# Shaping an antibody against a Bacillaceae sulfurtransferase

The target is a sulfurtransferase from the bacterial family Bacillaceae.

Target sequence: MVFYILIAAIITFYSYQRYAPVLGVYKVNDYSVFEKEFILDLRDYQTTAKEPINNSINIPYAYLKRFYKEIPTNKLMIIATDSVEKNLAIRFLIKKKFKVTGYLIKVNLKN

The binder is an antibody Fv, made of heavy and light variable domains, with residues numbered sequentially along each chain.

Starting design: VH: QVQLVQSGAEVKKPGASVKVSCETSGYDLFLYAVSWVRQAPGHGLEWMGWIFPILGKTNYAQKLQGRVTMTTDTSTSTAYMELRSLRSDDTAVYYCARGLVSTFSPGYWGQGTLVTVSS VL: DIQMTQSPSSVSASVGDRVTITCRASQGYRYKLAWFQHKPGKAPKLLIYAGSFRFSGVPSRFSGSGSGTDFTLTISSLQPEDFATYYCQQAIFDGGTFGQGTRLEIK

Co-folded model of the target and the binder:
Amino acid sequence: MVFYILIAAIITFYSYQRYAPVLGVYKVNDYSVFEKEFILDLRDYQTTAKEPINNSINIPYAYLKRFYKEIPTNKLMIIATDSVEKNLAIRFLIKKKFKVTGYLIKVNLKN
Amino acid sequence: QVQLVQSGAEVKKPGASVKVSCETSGYDLFLYAVSWVRQAPGHGLEWMGWIFPILGKTNYAQKLQGRVTMTTDTSTSTAYMELRSLRSDDTAVYYCARGLVSTFSPGYWGQGTLVTVSS
Amino acid sequence: DIQMTQSPSSVSASVGDRVTITCRASQGYRYKLAWFQHKPGKAPKLLIYAGSFRFSGVPSRFSGSGSGTDFTLTISSLQPEDFATYYCQQAIFDGGTFGQGTRLEIK
């Protein structure tokens, strides 16, 4: 009984972190709306090399946990590759005391 | 502590090649771009190019296309820059530098390597 | 290619002076703009990255600002160790062009 409750709690926590939207952080359609915001691009380097968003800083999501201290300000919007990455990234950044004002989804380029 | 230590000064004749090494420590060479920058006497800083090991990609200044090759050996934590078909105006101090992850701005620099090209 | 033009080419100033150096880019990417200090016989030092943020260990008298294509480095109260040549750079994936430099000299 205790074993199954612990498994169910782990599955629920994992699903929430990945799939539940973060309240108060809204999708934007175009990064130009946030022209005065710091933009954090979470796409991989291969993608941003070919399709750069030059008015942004780039830390691929895989490296965010290691290198977030390079982000020079606490207030930013993000560019993420999908909703799962977006949810995980926003939760990480909020835990590290960043204010995430919005997000944009742009997929990585196909290899 | 991040450290970049370059190979010693070299004297070369026109038409020769030079390969400058940049031994890195205190970080994972694979994860960061390495830029190469030179300064000729009486001139400003000139960007030569960079190598980004995780991408397996290089990007060279147009002026140097066809003459420069940048490589890394992650097993020895060493970056290399080779400049071929040397000319007297290639006389300069050559620097390697590690970029920031977020902006590529070169934050940590080697001590420089003087390459003199004279007949 | 992005072209970077600094002004002035040189500045004569005294200790305690406020100095402003400008950098104009043919195409401006604020978050890719950096400022460097370079002294003869030493490696360049990164002062400012992402347009306005001081790199680790840089004194607070150094500040960067700007937007669009026009950027400035300001030294609020010049110290003896600040006499050097200063460079701006935009470091994007396709290139890392430096400005031609501004030499800051003792008056």

The site on the target combines helical residues, including Tyr45, Tyr63, Arg66, Phe67 and Glu70, with a strand running from Ser56 to Ile59. Loops contribute Phe38, the stretch from Pro52 to Asn55, Pro72 and Thr73.

All structures and binding effects here come from computation rather than measurement. Each mutant is built from and compared with the current lead, which is initially the starting design.

## The aromatic surface and its surroundings

With leucine in place of heavy Phe52, predicted binding is essentially unchanged. The phenylalanine, in CDR-H2, rests against target Tyr45, which the smaller leucine only grazes. Light Phe93 gains contact with target Tyr45 and Gln46, while the heavy chain loses some packing on target Tyr63 and Ile59. These shifts may balance out, and the mutation is not kept.

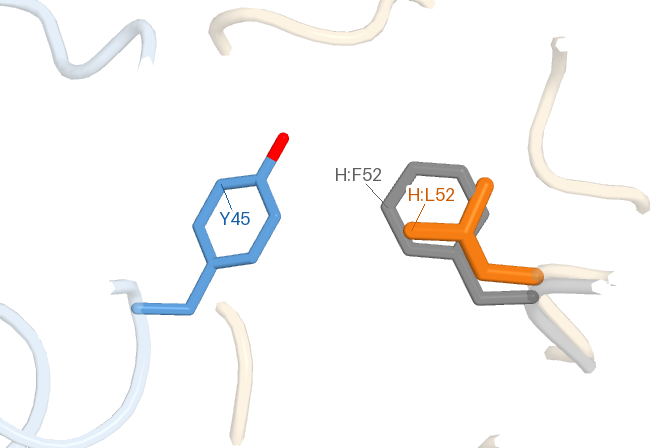
Leucine in place of heavy Phe52 beside target Tyr45, with the old binder overlaid on the new pose, the old side chain gray, the new one orange and the target blue. Here and below, any dashes link polar atoms that lie close in one sampled model; only those that persist from model to model count as bonds in the text.

A mutant with leucine in place of light Tyr29 and arginine in place of light Tyr49 ranks about level with the current lead. In CDR-L1, position 29 gives up its hydrogen bond and packing with target Asn54. In the framework, arginine still lies against target Pro72 but loses the tyrosine's hydrogen bond to the target Glu70 backbone. New contacts from light Arg30 to target Glu35 and Asn55 may compensate. Neither mutation is retained.

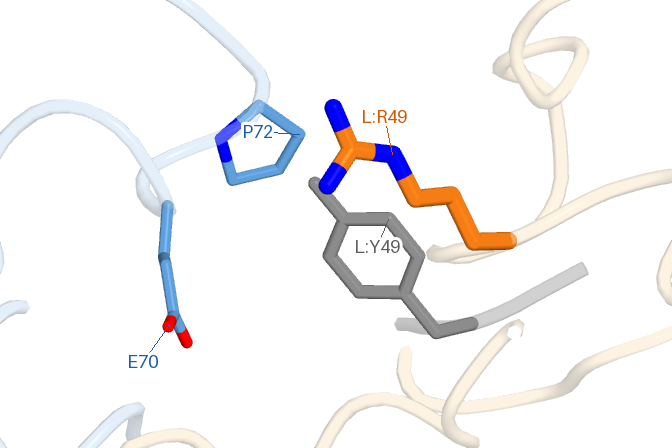
Arginine in place of light Tyr49, with target Glu70 and Pro72.

Glycine in place of heavy Val101 makes predicted binding far weaker. This CDR-H3 valine packs against target Ile59 and Phe67, while its backbone hydrogen-bonds to target Tyr45 and Glu70. The mutant cannot be placed reliably on the target, so its contacts are unknown. Glycine removes the hydrophobic side chain and probably loosens the backbone that makes those bonds. Valine stays.

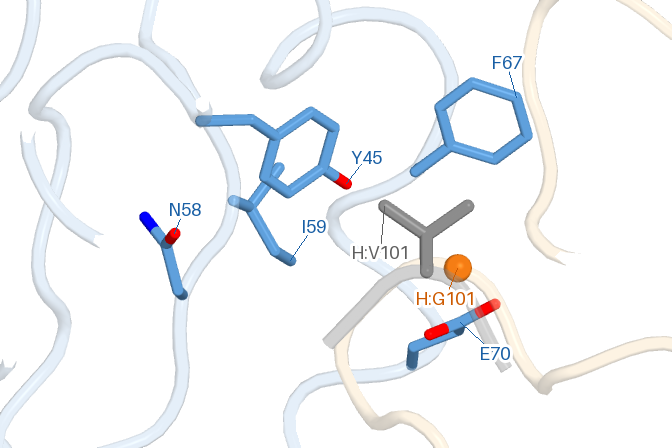
Glycine in place of heavy Val101, overlaid on the earlier pose, with target Tyr45, Asn58, Ile59, Phe67 and Glu70.

Leucine in place of light Phe53 leaves the ranking much as it was. The CDR-L2 ring spans target Phe38, Pro72 and Thr73, whereas leucine reaches only Pro72. The ring's broader coverage appears dispensable, but leucine offers no advantage and is set aside.

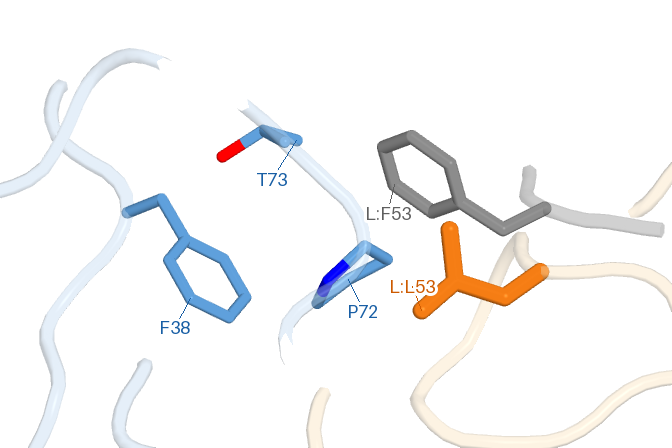
Leucine in place of light Phe53, with target Phe38, Pro72 and Thr73.

With valine in place of heavy Arg98, the design ranks far worse. The arginine, at the base of CDR-H3, only brushes target Glu70, and the mutant yields no dependable model of the complex. Direct contact does not explain so large a loss. Arginine may support the loop's shape or supply favorable charge near the glutamate, and it remains in the current lead.

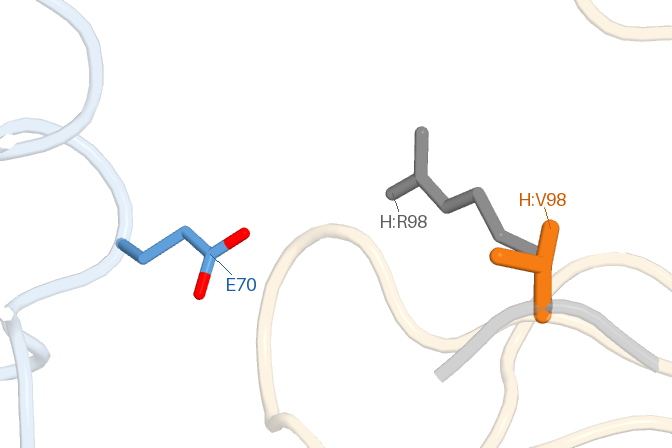
Valine in place of heavy Arg98, overlaid on the earlier pose, with target Glu70.

## CDR-L1 and the asparagine loop

Isoleucine in place of light Arg30 has little effect on predicted binding. Arginine makes only glancing contact with target Asn55, while isoleucine settles against target Asn54. Elsewhere, heavy Val101 loses contact with target Ile59. A hydrocarbon side chain cannot hydrogen-bond to either asparagine, which may limit its value here. The current lead is unchanged.

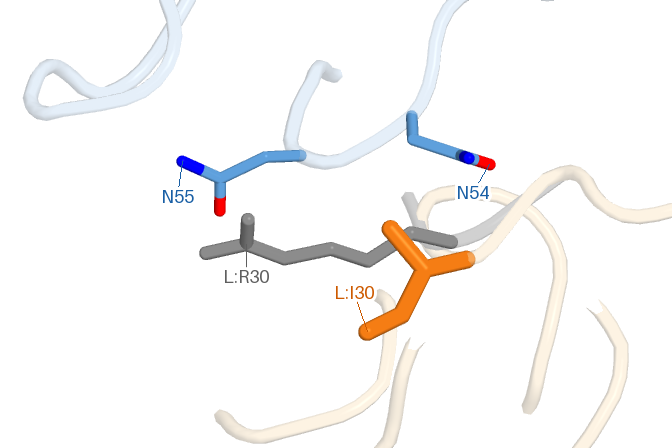
Isoleucine in place of light Arg30 near target Asn54 and Asn55, with the old binder overlaid on the new pose.

Combining asparagine in place of light Tyr29 with isoleucine in place of light Arg30 gives a similar rank to the current lead. Neither new residue holds a consistent contact with the target, so the tyrosine's hydrogen bond and packing with target Asn54 disappear at no evident cost. Those interactions seem to contribute little. The pair is not adopted.

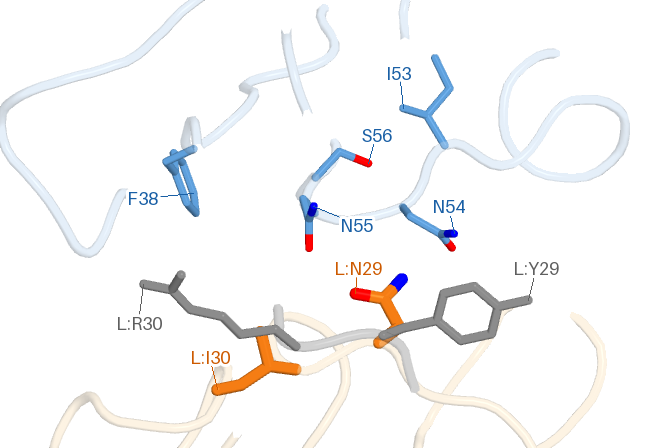
Asparagine in place of light Tyr29 and isoleucine in place of light Arg30, with target Phe38 and Ile53 through Ser56.

The mutant with proline in place of heavy Leu100 and glycine in place of light Tyr29 is predicted to bind about as well as the current lead. Proline in CDR-H3 skims target Glu70, just as leucine does. Glycine makes no lasting contact, and nearby light Tyr31 loses its packing on target Asn55. Light position 29 again looks tolerant, though it has changed only alongside other mutations. Both original residues stay.

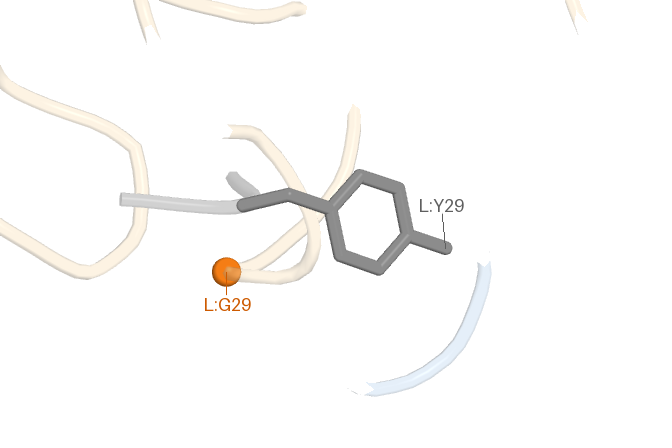
Glycine in place of light Tyr29, with the old binder overlaid on the new pose and no target residue near enough to draw.

## The target strand and its flanks

With arginine in place of heavy Ser102, the ranking hardly moves. This CDR-H3 serine fits against target Ile57 and Ile59, pairs its backbone with that of target Asn58, and hydrogen-bonds to target Glu70 through both backbone and side chain. Arginine instead lies against target Tyr45 and Asn58 and hydrogen-bonds to target Thr48 and Asn58. The long side chain apparently trades one set of interactions for a comparable one, and serine is retained.

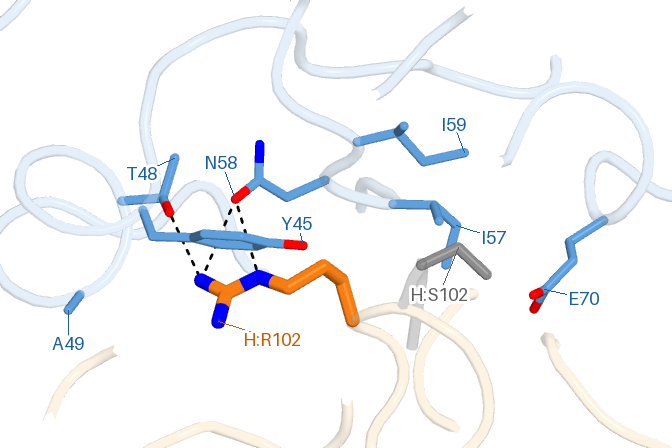
Arginine in place of heavy Ser102, with target Tyr45, Thr48, Ala49, Ile57, Asn58, Ile59 and Glu70.

Predicted binding is weaker with serine in place of heavy Phe52. The original ring packs against target Tyr45, and no trustworthy pose emerges for the mutant. Since leucine is tolerated here, the position probably needs some hydrophobic bulk, which a small polar side chain lacks. Phenylalanine stays.

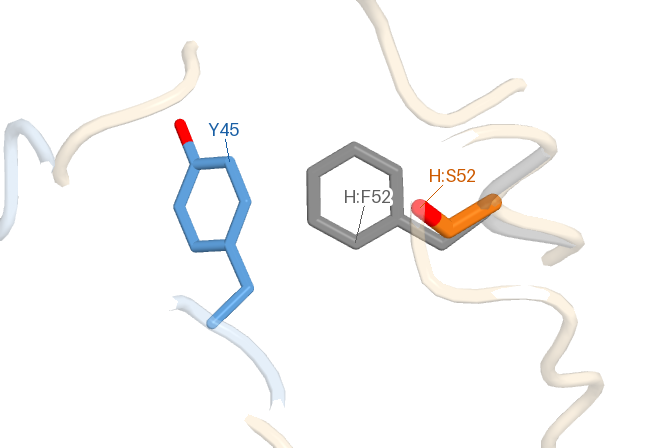
Serine in place of heavy Phe52, overlaid on the earlier pose, with target Tyr45.

Serine in place of light Arg30 ranks higher. Where arginine merely grazes target Asn55, serine forms a hydrogen bond with it, although heavy Val101 loses its packing on target Ile59. A short polar side chain may suit this amide better than either flexible arginine or nonpolar isoleucine. This mutant becomes the current lead, and several contacts elsewhere shift in its model.

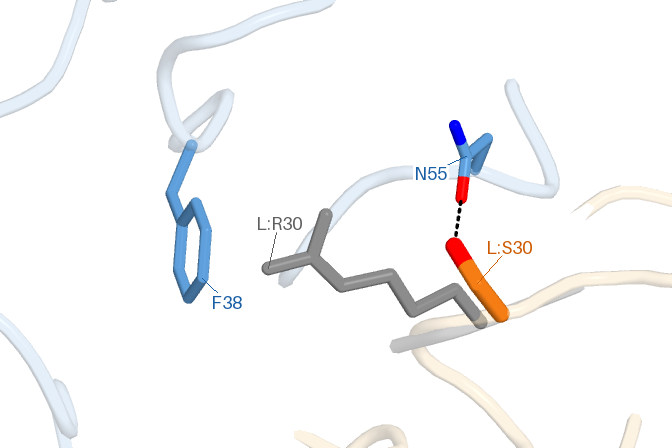
Serine in place of light Arg30, with target Phe38 and Asn55.

## The heavy chain against the helical face

With aspartate in place of heavy Leu31 and methionine in place of heavy Ile54, the design is predicted to bind better. In the current lead, the CDR-H1 leucine rests against target Arg66 and Phe67. Aspartate keeps the Phe67 contact and forms a salt bridge with Arg66. In CDR-H2, isoleucine touches target Tyr45 and Tyr63, while the more flexible methionine lies against target Tyr63 and Phe67. Heavy Ser102 also gains packing on target Glu70. Charge pairing and a closer aromatic fit are both plausible causes, but their effects cannot be separated. Both mutations are carried forward.

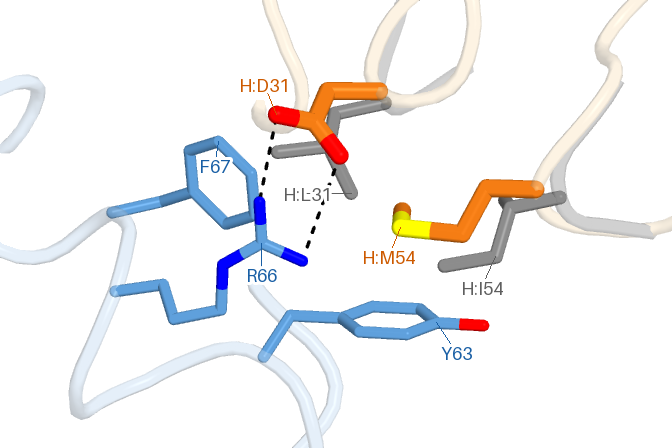
Aspartate in place of heavy Leu31 and methionine in place of heavy Ile54 near target Tyr63, Arg66 and Phe67, with the old binder overlaid on the new pose.

Arginine in place of heavy Tyr32 ranks lower. Both side chains contact target Phe67 from CDR-H1, and arginine adds a salt bridge to target Glu70. However, heavy Ser102 loses its packing on that glutamate, and light Phe53 parts from target Thr73. The salt bridge may disturb the existing fit, or fail to repay the cost of stripping water from two charges. Tyrosine is kept.

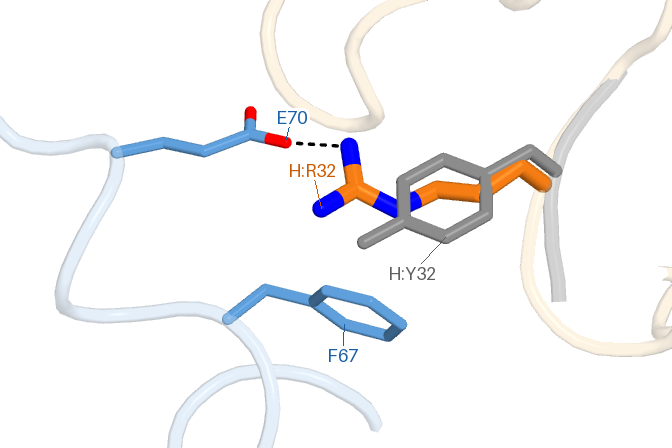
Arginine in place of heavy Tyr32, with target Phe67 and Glu70.

When arginine in place of heavy Ser102 is tried again in the current lead, predicted binding is much weaker. This time arginine keeps serine's packing on target Ile57, Ile59 and Glu70, and a salt bridge replaces the hydrogen bonds to Glu70. Its backbone bonds to target Asn58, and heavy Tyr32 gains a hydrogen bond to target Glu70, but heavy Leu100 and light Phe53 lose packing. The bulky side chain may crowd this spot, whereas in the starting design it reaches toward target Thr48. A mutation tolerated in one background can thus be costly in another, and serine stays.

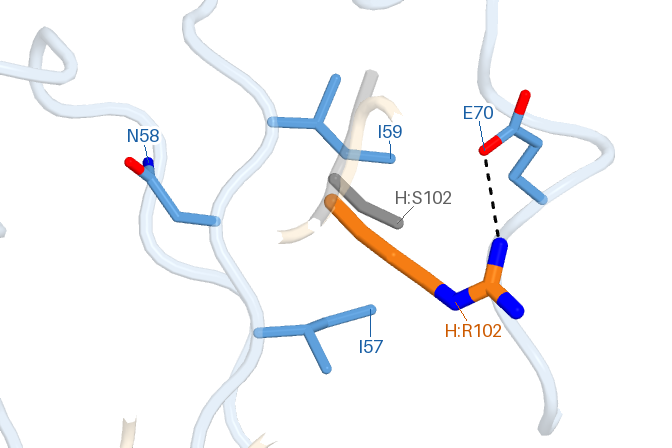
Arginine in place of heavy Ser102, with target Ile57, Asn58, Ile59 and Glu70.

Glutamate in place of heavy Leu55 gives stronger predicted binding. The CDR-H2 leucine sits against target Tyr45 and Tyr63. Glutamate preserves both contacts and adds a hydrogen bond to Tyr63. Its methylene groups probably stand in for leucine against the rings, while its carboxylate suits the tyrosine hydroxyl. The mutation joins the current lead.

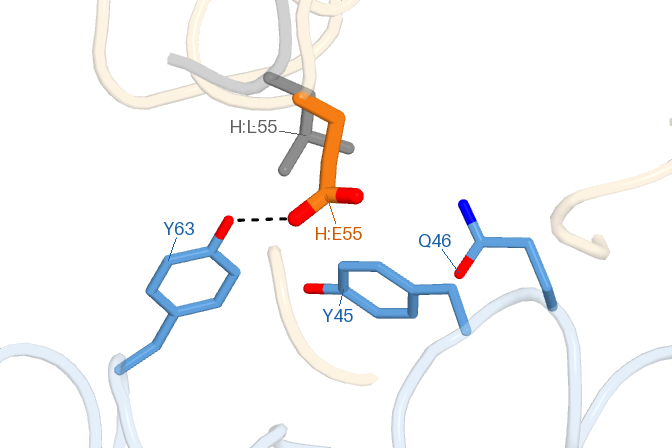
Glutamate in place of heavy Leu55, with target Tyr45, Gln46 and Tyr63.

## The light chain at the rim

With tyrosine in place of light Phe93, the mutant ranks about the same. Either ring in this CDR-L3 position packs against target Tyr45 and Gln46, and tyrosine adds a hydrogen bond to Gln46. That bond may simply replace one with water, giving little net benefit. Phenylalanine remains.

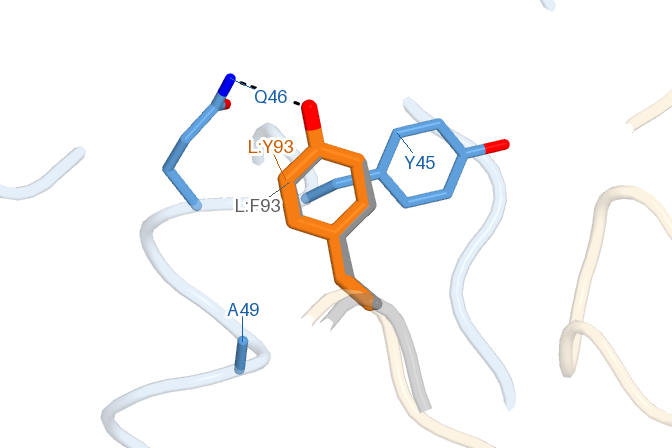
Tyrosine in place of light Phe93, with target Tyr45, Gln46 and Ala49.

Tyrosine in place of light Lys32 makes no appreciable difference to predicted binding. The CDR-L1 lysine has no persistent partner on the target, and tyrosine only just reaches target Thr48 and Pro52. Heavy Val101 also picks up contact with target Tyr63. These additions seem too slight to matter, and the mutation is left out.

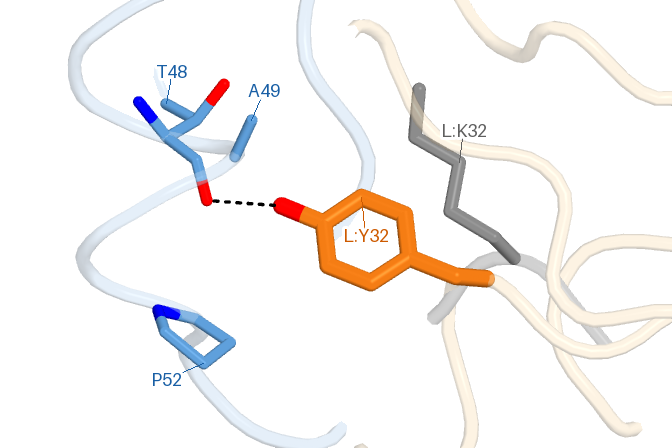
Tyrosine in place of light Lys32, with target Thr48, Ala49 and Pro52.

## The interface as a whole

The best design carries serine in place of light Arg30, aspartate in place of heavy Leu31, methionine in place of heavy Ile54 and glutamate in place of heavy Leu55. It ranks far higher than the starting design, and its interface is predicted with moderate confidence.

Final design: VH: QVQLVQSGAEVKKPGASVKVSCETSGYDLFDYAVSWVRQAPGHGLEWMGWIFPMEGKTNYAQKLQGRVTMTTDTSTSTAYMELRSLRSDDTAVYYCARGLVSTFSPGYWGQGTLVTVSS VL: DIQMTQSPSSVSASVGDRVTITCRASQGYSYKLAWFQHKPGKAPKLLIYAGSFRFSGVPSRFSGSGSGTDFTLTISSLQPEDFATYYCQQAIFDGGTFGQGTRLEIK

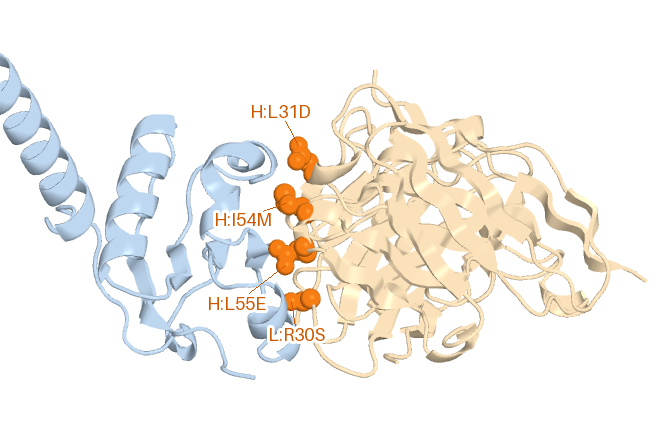
The final complex, with the target pale blue, the binder pale orange and side chains that differ from the start as orange spheres.

The predictions favor a binder anchored by its heavy chain. In CDR-H3, they favor valine at 101, against target Phe67, and a small serine at 102, between the target strand and Glu70, with their hydrogen bonds intact. Heavy Arg98 matters despite its scant contact, and heavy position 52 appears to need a sizeable hydrophobic residue beside target Tyr45.

Around this core, the predictions favor polar partners that preserve packing. Heavy Glu55 meets target Tyr63, and heavy Asp31 pairs with target Arg66, though it is tested only together with heavy Met54 on the neighboring rings. The light chain is more permissive. Serine is preferred at light position 30, but its hydrogen bond to target Asn55 is absent from the final model, so the reason remains uncertain.

The changes to avoid, by these predictions, are glycine at heavy 101, valine at heavy 98 and serine at heavy 52. Arginine at heavy 32 or 102 is also disfavored in the improved background: each forms a salt bridge with target Glu70, yet ranks below the uncharged residue it replaces.